Q: The target is an acylphosphatase from Polyporales: MTIRTVDFRVKGKVQGVFFRAFARDLAHQHGIVGWVKNDPSGDVVGTAQGSPDALEKFKEGLQKGPEHARVTGVEFTNEASLDRPQFQDFEKVRNPRPS

The starting antibody Fv, numbered sequentially along each chain, is: VH: QVQLQQSGAELVKPGASVKISCKASGVTFTISSINWVKQRPGKGLEWIGQIWPGSGITNYNGKFKGKATLTADKSSSTAYMQLSSLSSEDSAVYFCARDDYHYGKKPSYYWGQGTSVTVSS VL: DIQMTQTTSSLSASLGDRVTISCRASQDVDFELNWYQQKPDGTVKLLIYYAAFLFSGVPSRFSGSGSGTDYSLTISNLEQEDIATYFCQQYWSSPYTFGGGTKLEIK

In silico complex, binder last:
């Protein structure tokens, strides 16, 4: 079974709209593992791994986003094949604490 | 209209197993998660776990691993929870709840009517 | 696991009152918190999602607020139909735990 990995960066009005929870649910719907976080740039970033077909569904969902998001673009980088997944689940990374 | 119809009440003996069904109508079954929740009399709600029928992924509360088994049948739009090795602690009302994943739309979240399970000798 | 605490287990109020029900998480849940209403007949409905968004068909007298670990549900202009038990639930991390519930009674 072929496992693909890709890094993603979601641009637009995408923070403060529960995008990370949306991405985790989307990942679980399609059997994707990896992680997602809010980037200091204002983007949502992460890594997704799964079958080629599952990744295509995941990418499609990221381009649409959840109810309150306005996605203006999604960058996909570092796409490659893996012998095995590098994650056990799809996890949200917490925002850094304000200091 | 979104409806979740659960199977009827069960009276079972200790040590037996029971399988509760949760049939979804009015929506696409494979784009949702089905969550299961336990409520004992005078106690709060406990999240048992969830299943994503589209992928078959399950996620369990560790407290219920080995007790509950979640499955789904896409052809009938029905989710199932099997409870094994029943004891009096398993006497409760069990709910299914459906979380619809919708691109660009408000979340959709609905509960079934509950299924009473009574374990008695 | 994240523990959810509703310190008030029951609450009595009069019709027309404004009541506030509190929910505290043992860890920051970053607004990923739902509020549910369970009527005396056992039926359960979502009221508020993501801490503050009103679910479709829910009267505007219901509102949610809070952040971090501290959240609340407010019911304004209390009506007879609001007799119910109210639960919070966090959706930040599995297991997606519930608060113990707050039973609302009307005098």

A: Nothing here is measured; all structures and outcomes are computed predictions.

Q: Light Y96 hydrogen-bonds to target R24. With Y to W at position 96, how would affinity compare?

A: Predicted affinity is lower than the starting design's. Tryptophan rests against R24 without the hydrogen bond, which suggests the hydroxyl is useful.

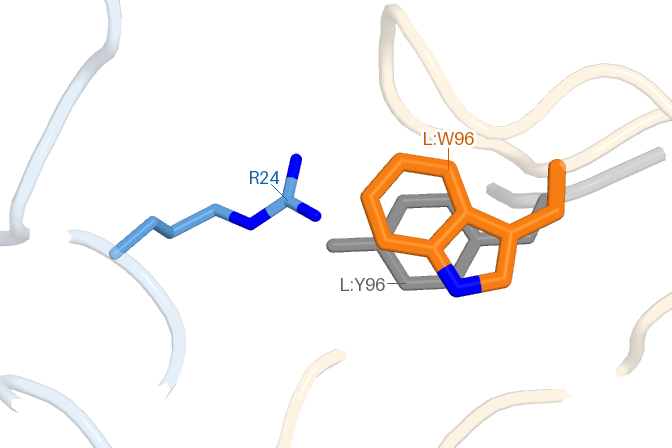
Light Y to W at position 96 beside target R24, with the old side chain gray, the new orange and target residues blue. These views use one predicted model apiece and draw its polar contacts as dashes; the discussion ignores those that don't recur across predictions.

Q: Heavy S55 hydrogen-bonds to target H28's backbone, and heavy Y103 contacts target F22, L26, G61 and K64. S to Q at position 55 with Y to F at position 103: keep or toss?

A: Toss; predicted binding is far worse. Glutamine trades the hydrogen bond for contact with target H30, and phenylalanine retains only L26. Either loss could be responsible.

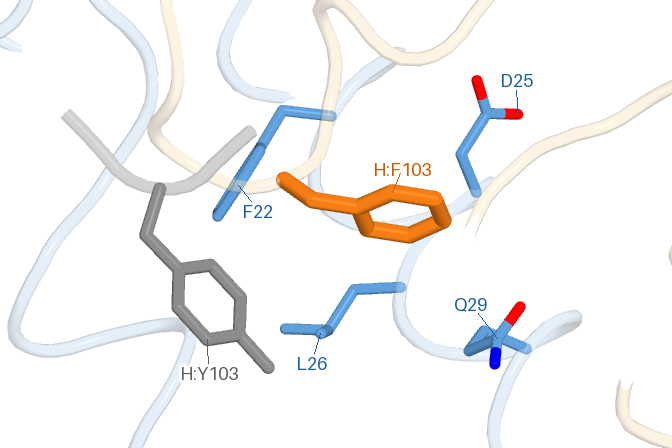
Heavy Y to F at position 103 near target F22 and L26, the old binder overlaid on the new pose.

Q: Heavy D100 and H102 make no stable target contact, while light Y96 bonds to target R24. Are heavy D to S at position 100, heavy H to S at position 102 and light Y to R at position 96 favorable together?

A: No, they are predicted to be unfavorable. None of the new residues holds the target. Arginine may be repelled by R24, though its effect isn't isolated.

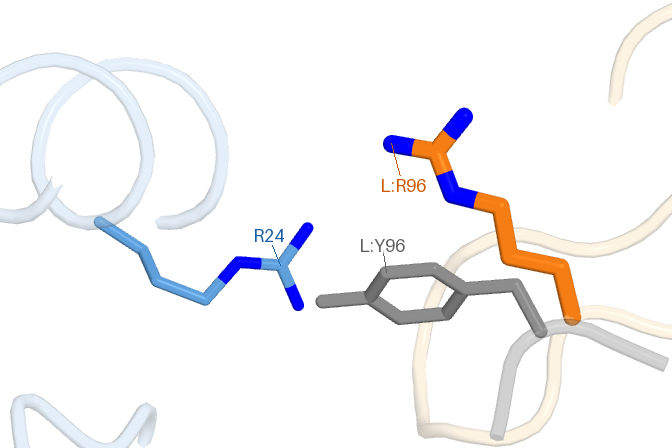
Light Y to R at position 96 with target R24.

Q: Heavy Y101 lies against target F22, L26 and Q29. Is Y to F at position 101 an improvement or a regression?

A: A predicted improvement, and this becomes the best design so far. The ring now contacts target F22, D25 and L26. This partly hydrophobic helix surface probably suits a ring with no hydroxyl to bury.

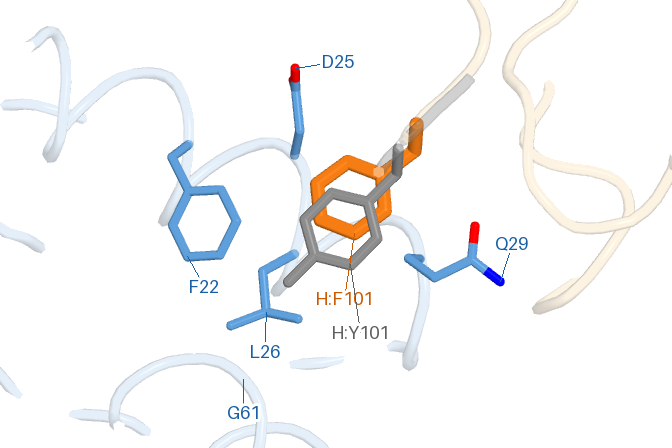
Heavy Y to F at position 101 among target F22, D25, L26 and Q29.

Q: Heavy G104 grazes target G65, P66 and E67. Does G to F at position 104 strengthen, weaken or preserve binding?

A: It preserves it, by this prediction. The ring only brushes E67, apparently finding no pocket, so glycine stays.

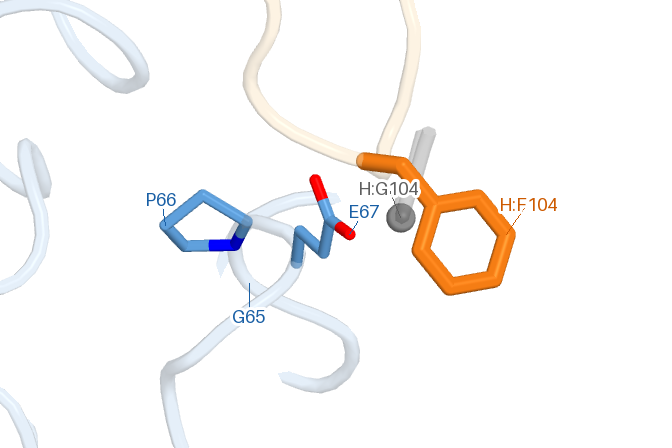
Heavy G to F at position 104 beside target G65, P66 and E67.

Q: Heavy N59 has no lasting contact; heavy Y103 touches target F22, L26, G61 and K64 and hydrogen-bonds to target H30. After N to S at position 59 and Y to F at position 103, how well does it bind?

A: About as well, the model predicts, so neither is adopted. Serine makes no contact, and phenylalanine meets target D25 and L26. The hydroxyl seems dispensable, casting suspicion on heavy Q55 for the earlier large loss.

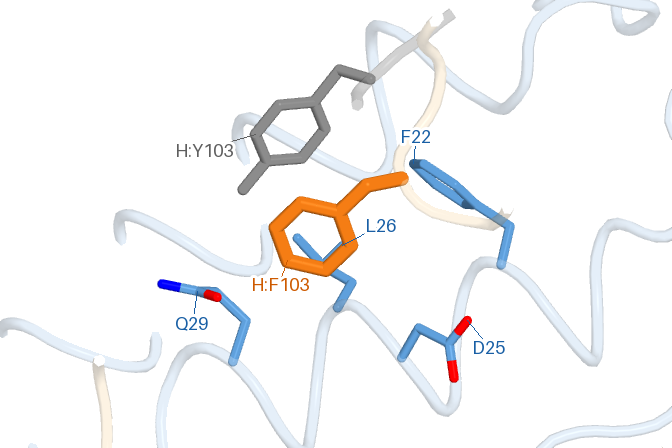
Heavy Y to F at position 103 near target D25 and L26, the old binder overlaid on the new pose.

Q: Light F31, E32 and Y50 all touch target F18, and E32 forms a salt bridge with target K92. How would affinity compare with F to L at position 31, E to M at position 32 and Y to P at position 50?

A: It is predicted to be lower than for the best design so far. All still touch F18, and methionine adds target A21, but the salt bridge disappears. Losing that charge or the aromatic rings could explain it.

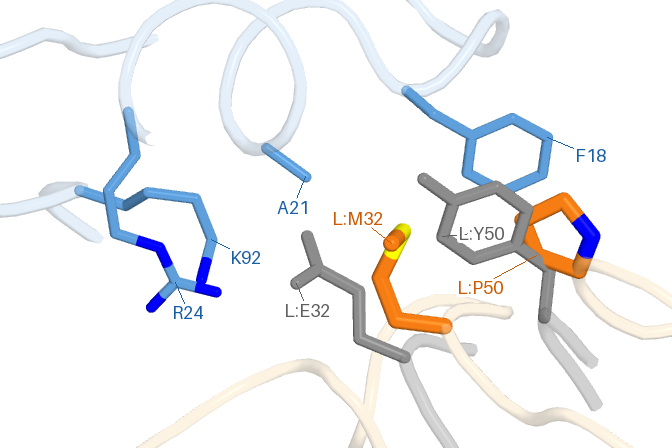
Light E to M at position 32 and Y to P at position 50 near target F18, A21 and K92.

Q: Heavy H102 has no steady contact, and light F31 leans on target F18. Heavy H to G at position 102 with light F to G at position 31: keep or toss?

A: Keep both; predicted binding improves. Heavy G102 makes no contact and light G31 only skims F18. Elsewhere, heavy S32 gains a backbone hydrogen bond to target Q29, heavy F101 reaches Q29, and heavy K106 meets target E67. Removing bulk may let the loops settle, though neither substitution can be credited alone.

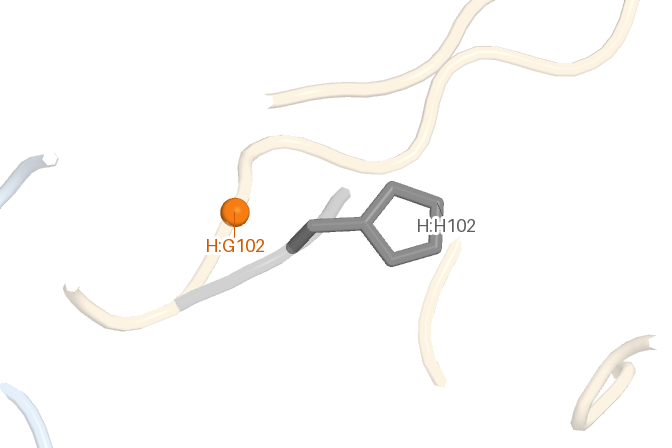
Heavy H to G at position 102, with no target residue close enough to draw.

Q: Heavy S32 has that backbone bond, and heavy I57 touches target H28 and G31. Light E32 contacts target F18 and A21 and pairs with target R24 and K92. Are heavy S to G at position 32, heavy I to V at position 57 and light E to D at position 32 favorable?

A: Yes, the prediction is favorable, and all are carried forward. Glycine keeps the Q29 bond, valine keeps H28, and aspartate keeps the K92 salt bridge. Heavy K105 gains a hydrogen bond to target K64's backbone. Smaller side chains may fit more closely, but their shares are unresolved.

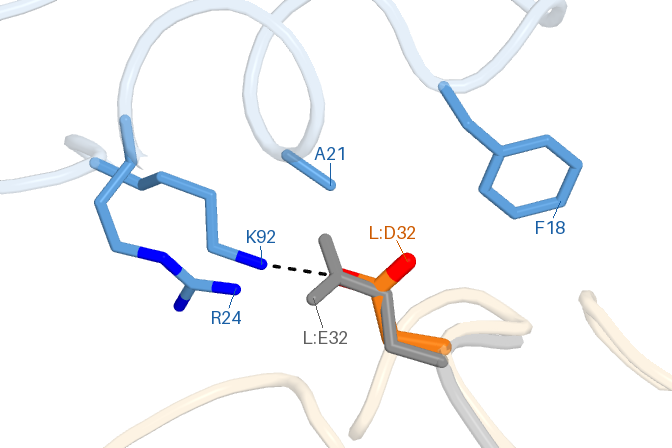
Light E to D at position 32 near target R24 and K92.

Q: Heavy G32 bonds to target Q29, heavy D99 sits near the like-charged target D25, and heavy F101 contacts target F22, D25, L26 and Q29. Are G to S at position 32, D to S at position 99 and F to I at position 101 an improvement or a regression?

A: A predicted regression. The charge clash goes, but heavy T30 and S32 lack the backbone bonds to Q29, and isoleucine no longer reaches it. Those losses plausibly outweigh any relief.

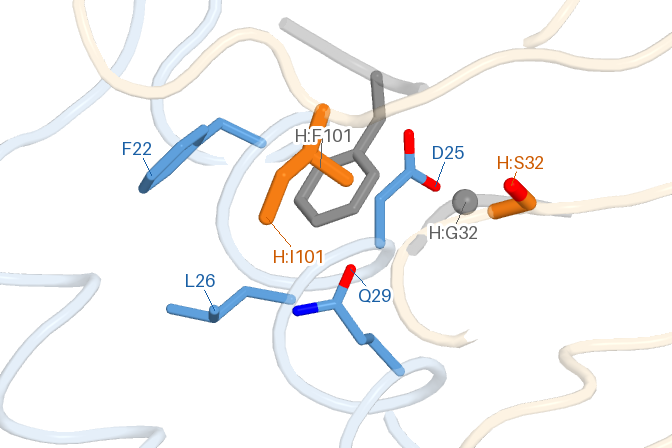
Heavy F to I at position 101 and G to S at position 32 near target F22, L26 and Q29.

Q: Heavy W52 covers target D25, H28 and Q29, and heavy K106 forms a salt bridge with target E67. Do W to T at position 52 and K to H at position 106 strengthen, weaken or preserve binding?

A: They weaken it greatly, by this prediction. Threonine hardly reaches H28 and Q29, histidine leaves E67, and heavy F101 loses target F22 and L26. The broad tryptophan ring may be an anchor on this helix.

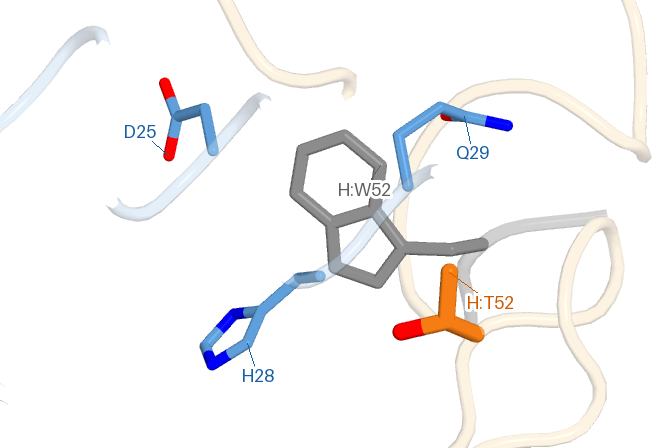
Heavy W to T at position 52 beside target D25, H28 and Q29.

Q: Heavy V57 touches target H28, and heavy Y103 touches target L26. After V to S at position 57 and Y to W at position 103, how well does it bind?

A: Far less well, the model predicts. Serine hydrogen-bonds to H28, and tryptophan spreads across target F22, L26, Q29 and H30. The added contacts don't explain the drop, though shifts at heavy W52 and F101 hint at a disturbed fit.

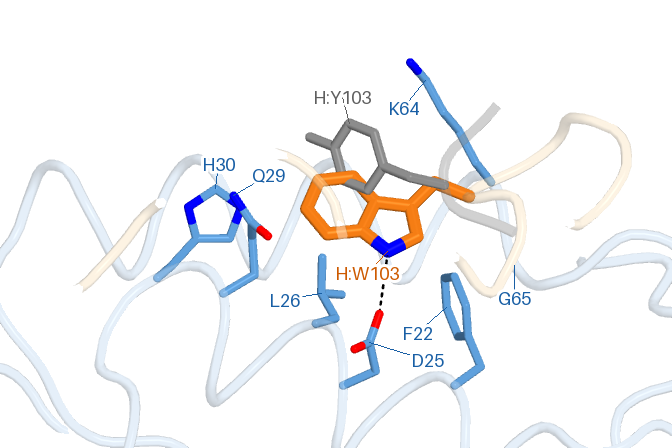
Heavy Y to W at position 103 against target F22, L26, Q29 and H30.

Q: Heavy S55 bonds to target H28's backbone and touches target H30. How would affinity compare with only S to Y at position 55?

A: Predicted affinity is far lower. Tyrosine contacts target Q29, H30 and A54 but loses the hydrogen bond, as glutamine did. A short side chain seems necessary to meet that backbone.

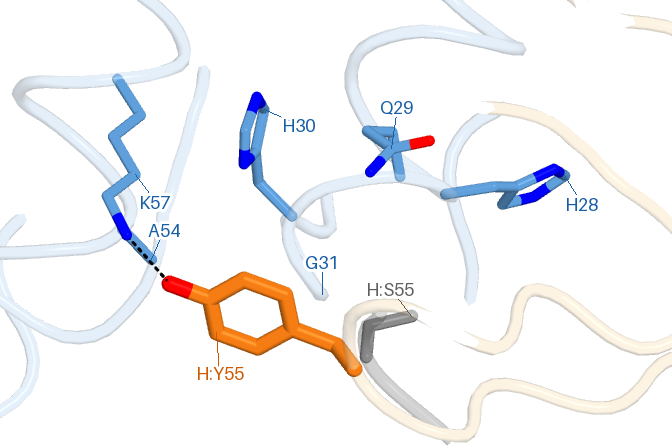
Heavy S to Y at position 55 near target H28, Q29, H30 and A54.

Q: Heavy I31 just brushes target Q29, as heavy P107 does target E67. I to R at position 31 with P to Q at position 107: keep or toss?

A: Either; predicted binding is about unchanged, and they are left out. Arginine still only brushes Q29, and glutamine has no stable contact. Both positions look peripheral.

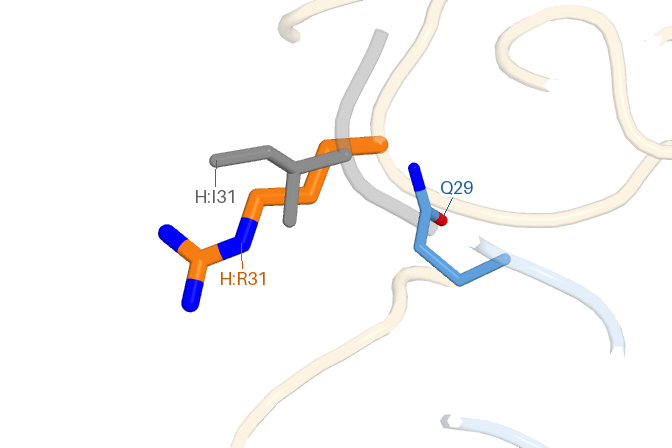
Heavy I to R at position 31 beside target Q29.

Q: Heavy K106 pairs with target E67. Is K to Y at position 106 favorable?

A: It is predicted to be neutral, so lysine stays. Tyrosine scarcely meets E67, suggesting that the salt bridge adds little and that losing heavy W52 drove the earlier paired decline.

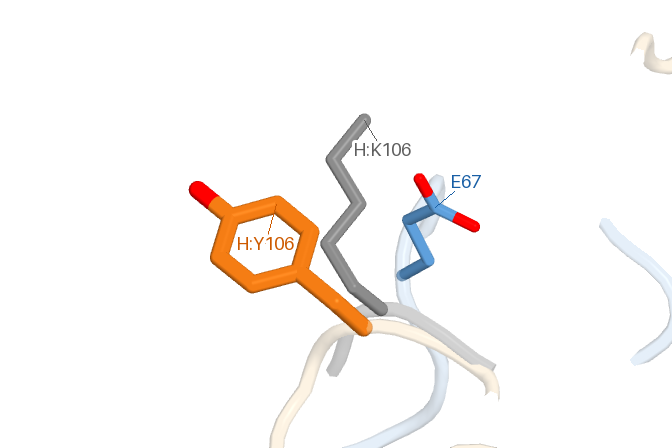
Heavy K to Y at position 106 beside target E67.

Q: Heavy N59 grazes target H28. Is N to Y at position 59 an improvement or a regression?

A: Neither; it is predicted to perform on par and isn't adopted. Tyrosine touches and hydrogen-bonds to target H28 and D89, perhaps only replacing bonds those residues would make with water.

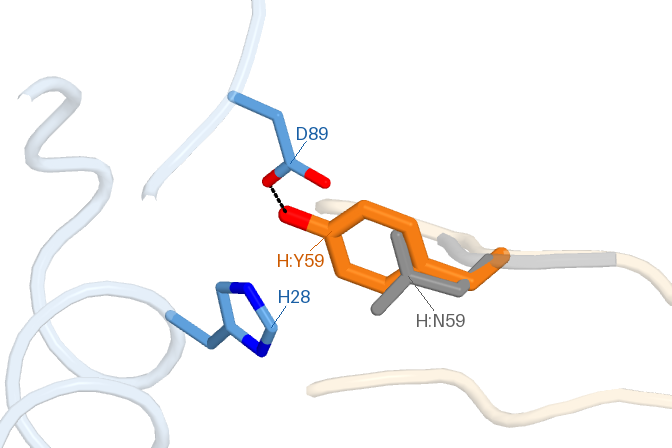
Heavy N to Y at position 59 with target H28 and D89.

Q: Heavy G32 makes a backbone hydrogen bond to target Q29. Does G to N at position 32 strengthen, weaken or preserve binding?

A: It weakens it sharply, by this prediction. The bond disappears, and heavy F101 loses target L26 and Q29. A side chain here may crowd the approach to the helix.

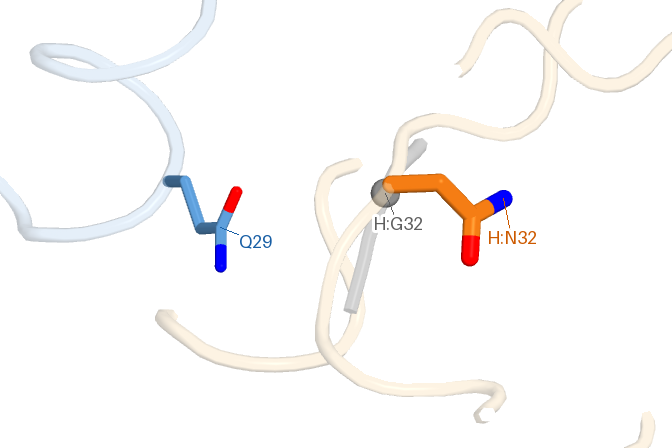
Heavy G to N at position 32 beside target Q29.

Q: Starting from that same Q29-bonded heavy G32, how well does it bind after G to S at position 32?

A: Far less well, the model predicts. Serine merely skims Q29. It made the bond in an earlier design, so the preference for glycine probably depends on the surrounding substitutions.

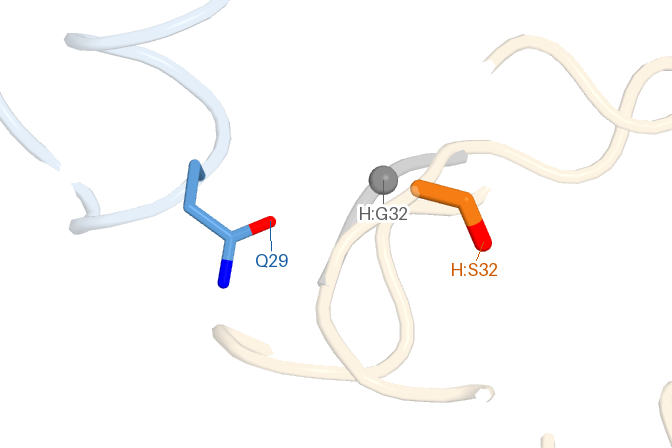
Heavy G to S at position 32 beside target Q29.

Q: Which design is best overall?

A: The heavy chain carries S to G at position 32, I to V at position 57, Y to F at position 101 and H to G at position 102. The light chain carries F to G at position 31 and E to D at position 32. Its modelled interface is confident, and it is predicted to bind far better than the starting design: VH: QVQLQQSGAELVKPGASVKISCKASGVTFTIGSINWVKQRPGKGLEWIGQIWPGSGVTNYNGKFKGKATLTADKSSSTAYMQLSSLSSEDSAVYFCARDDFGYGKKPSYYWGQGTSVTVSS VL: DIQMTQTTSSLSASLGDRVTISCRASQDVDGDLNWYQQKPDGTVKLLIYYAAFLFSGVPSRFSGSGSGTDYSLTISNLEQEDIATYFCQQYWSSPYTFGGGTKLEIK

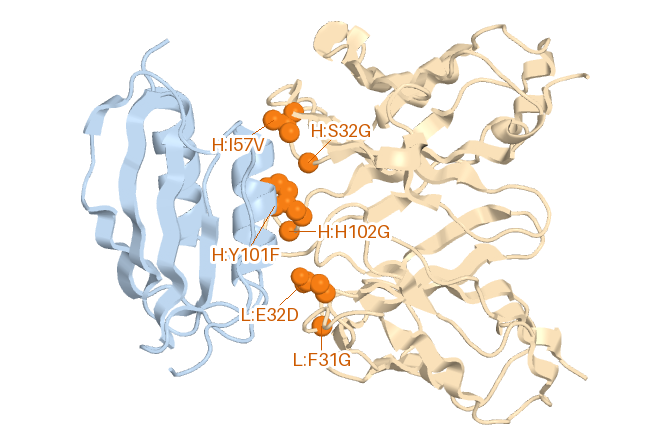
The final complex, with the target pale blue, the binder pale orange and side chains differing from the start as orange spheres.

Q: What does this target want from a binder?

A: The predictions favor a close fit along the target helix from F22 to H30: broad aromatic rings at heavy W52 and F101, a small hydrogen-bonding side chain at heavy S55, and glycine at heavy 32 to meet target Q29.

On the light chain, they favor retaining Y96 against target R24, and probably an acid at position 32 for target K92. Light D30 pairs with target R20, light W92 contacts target R20, K92 and R94, and light Y50 and F53 cover target F18, though none is varied alone.

They disfavor bulk at heavy 32 or 55 and probably shrinking heavy W52. Extra contacts at heavy 59 bring no predicted gain, nor do larger rings at heavy 104 and 106.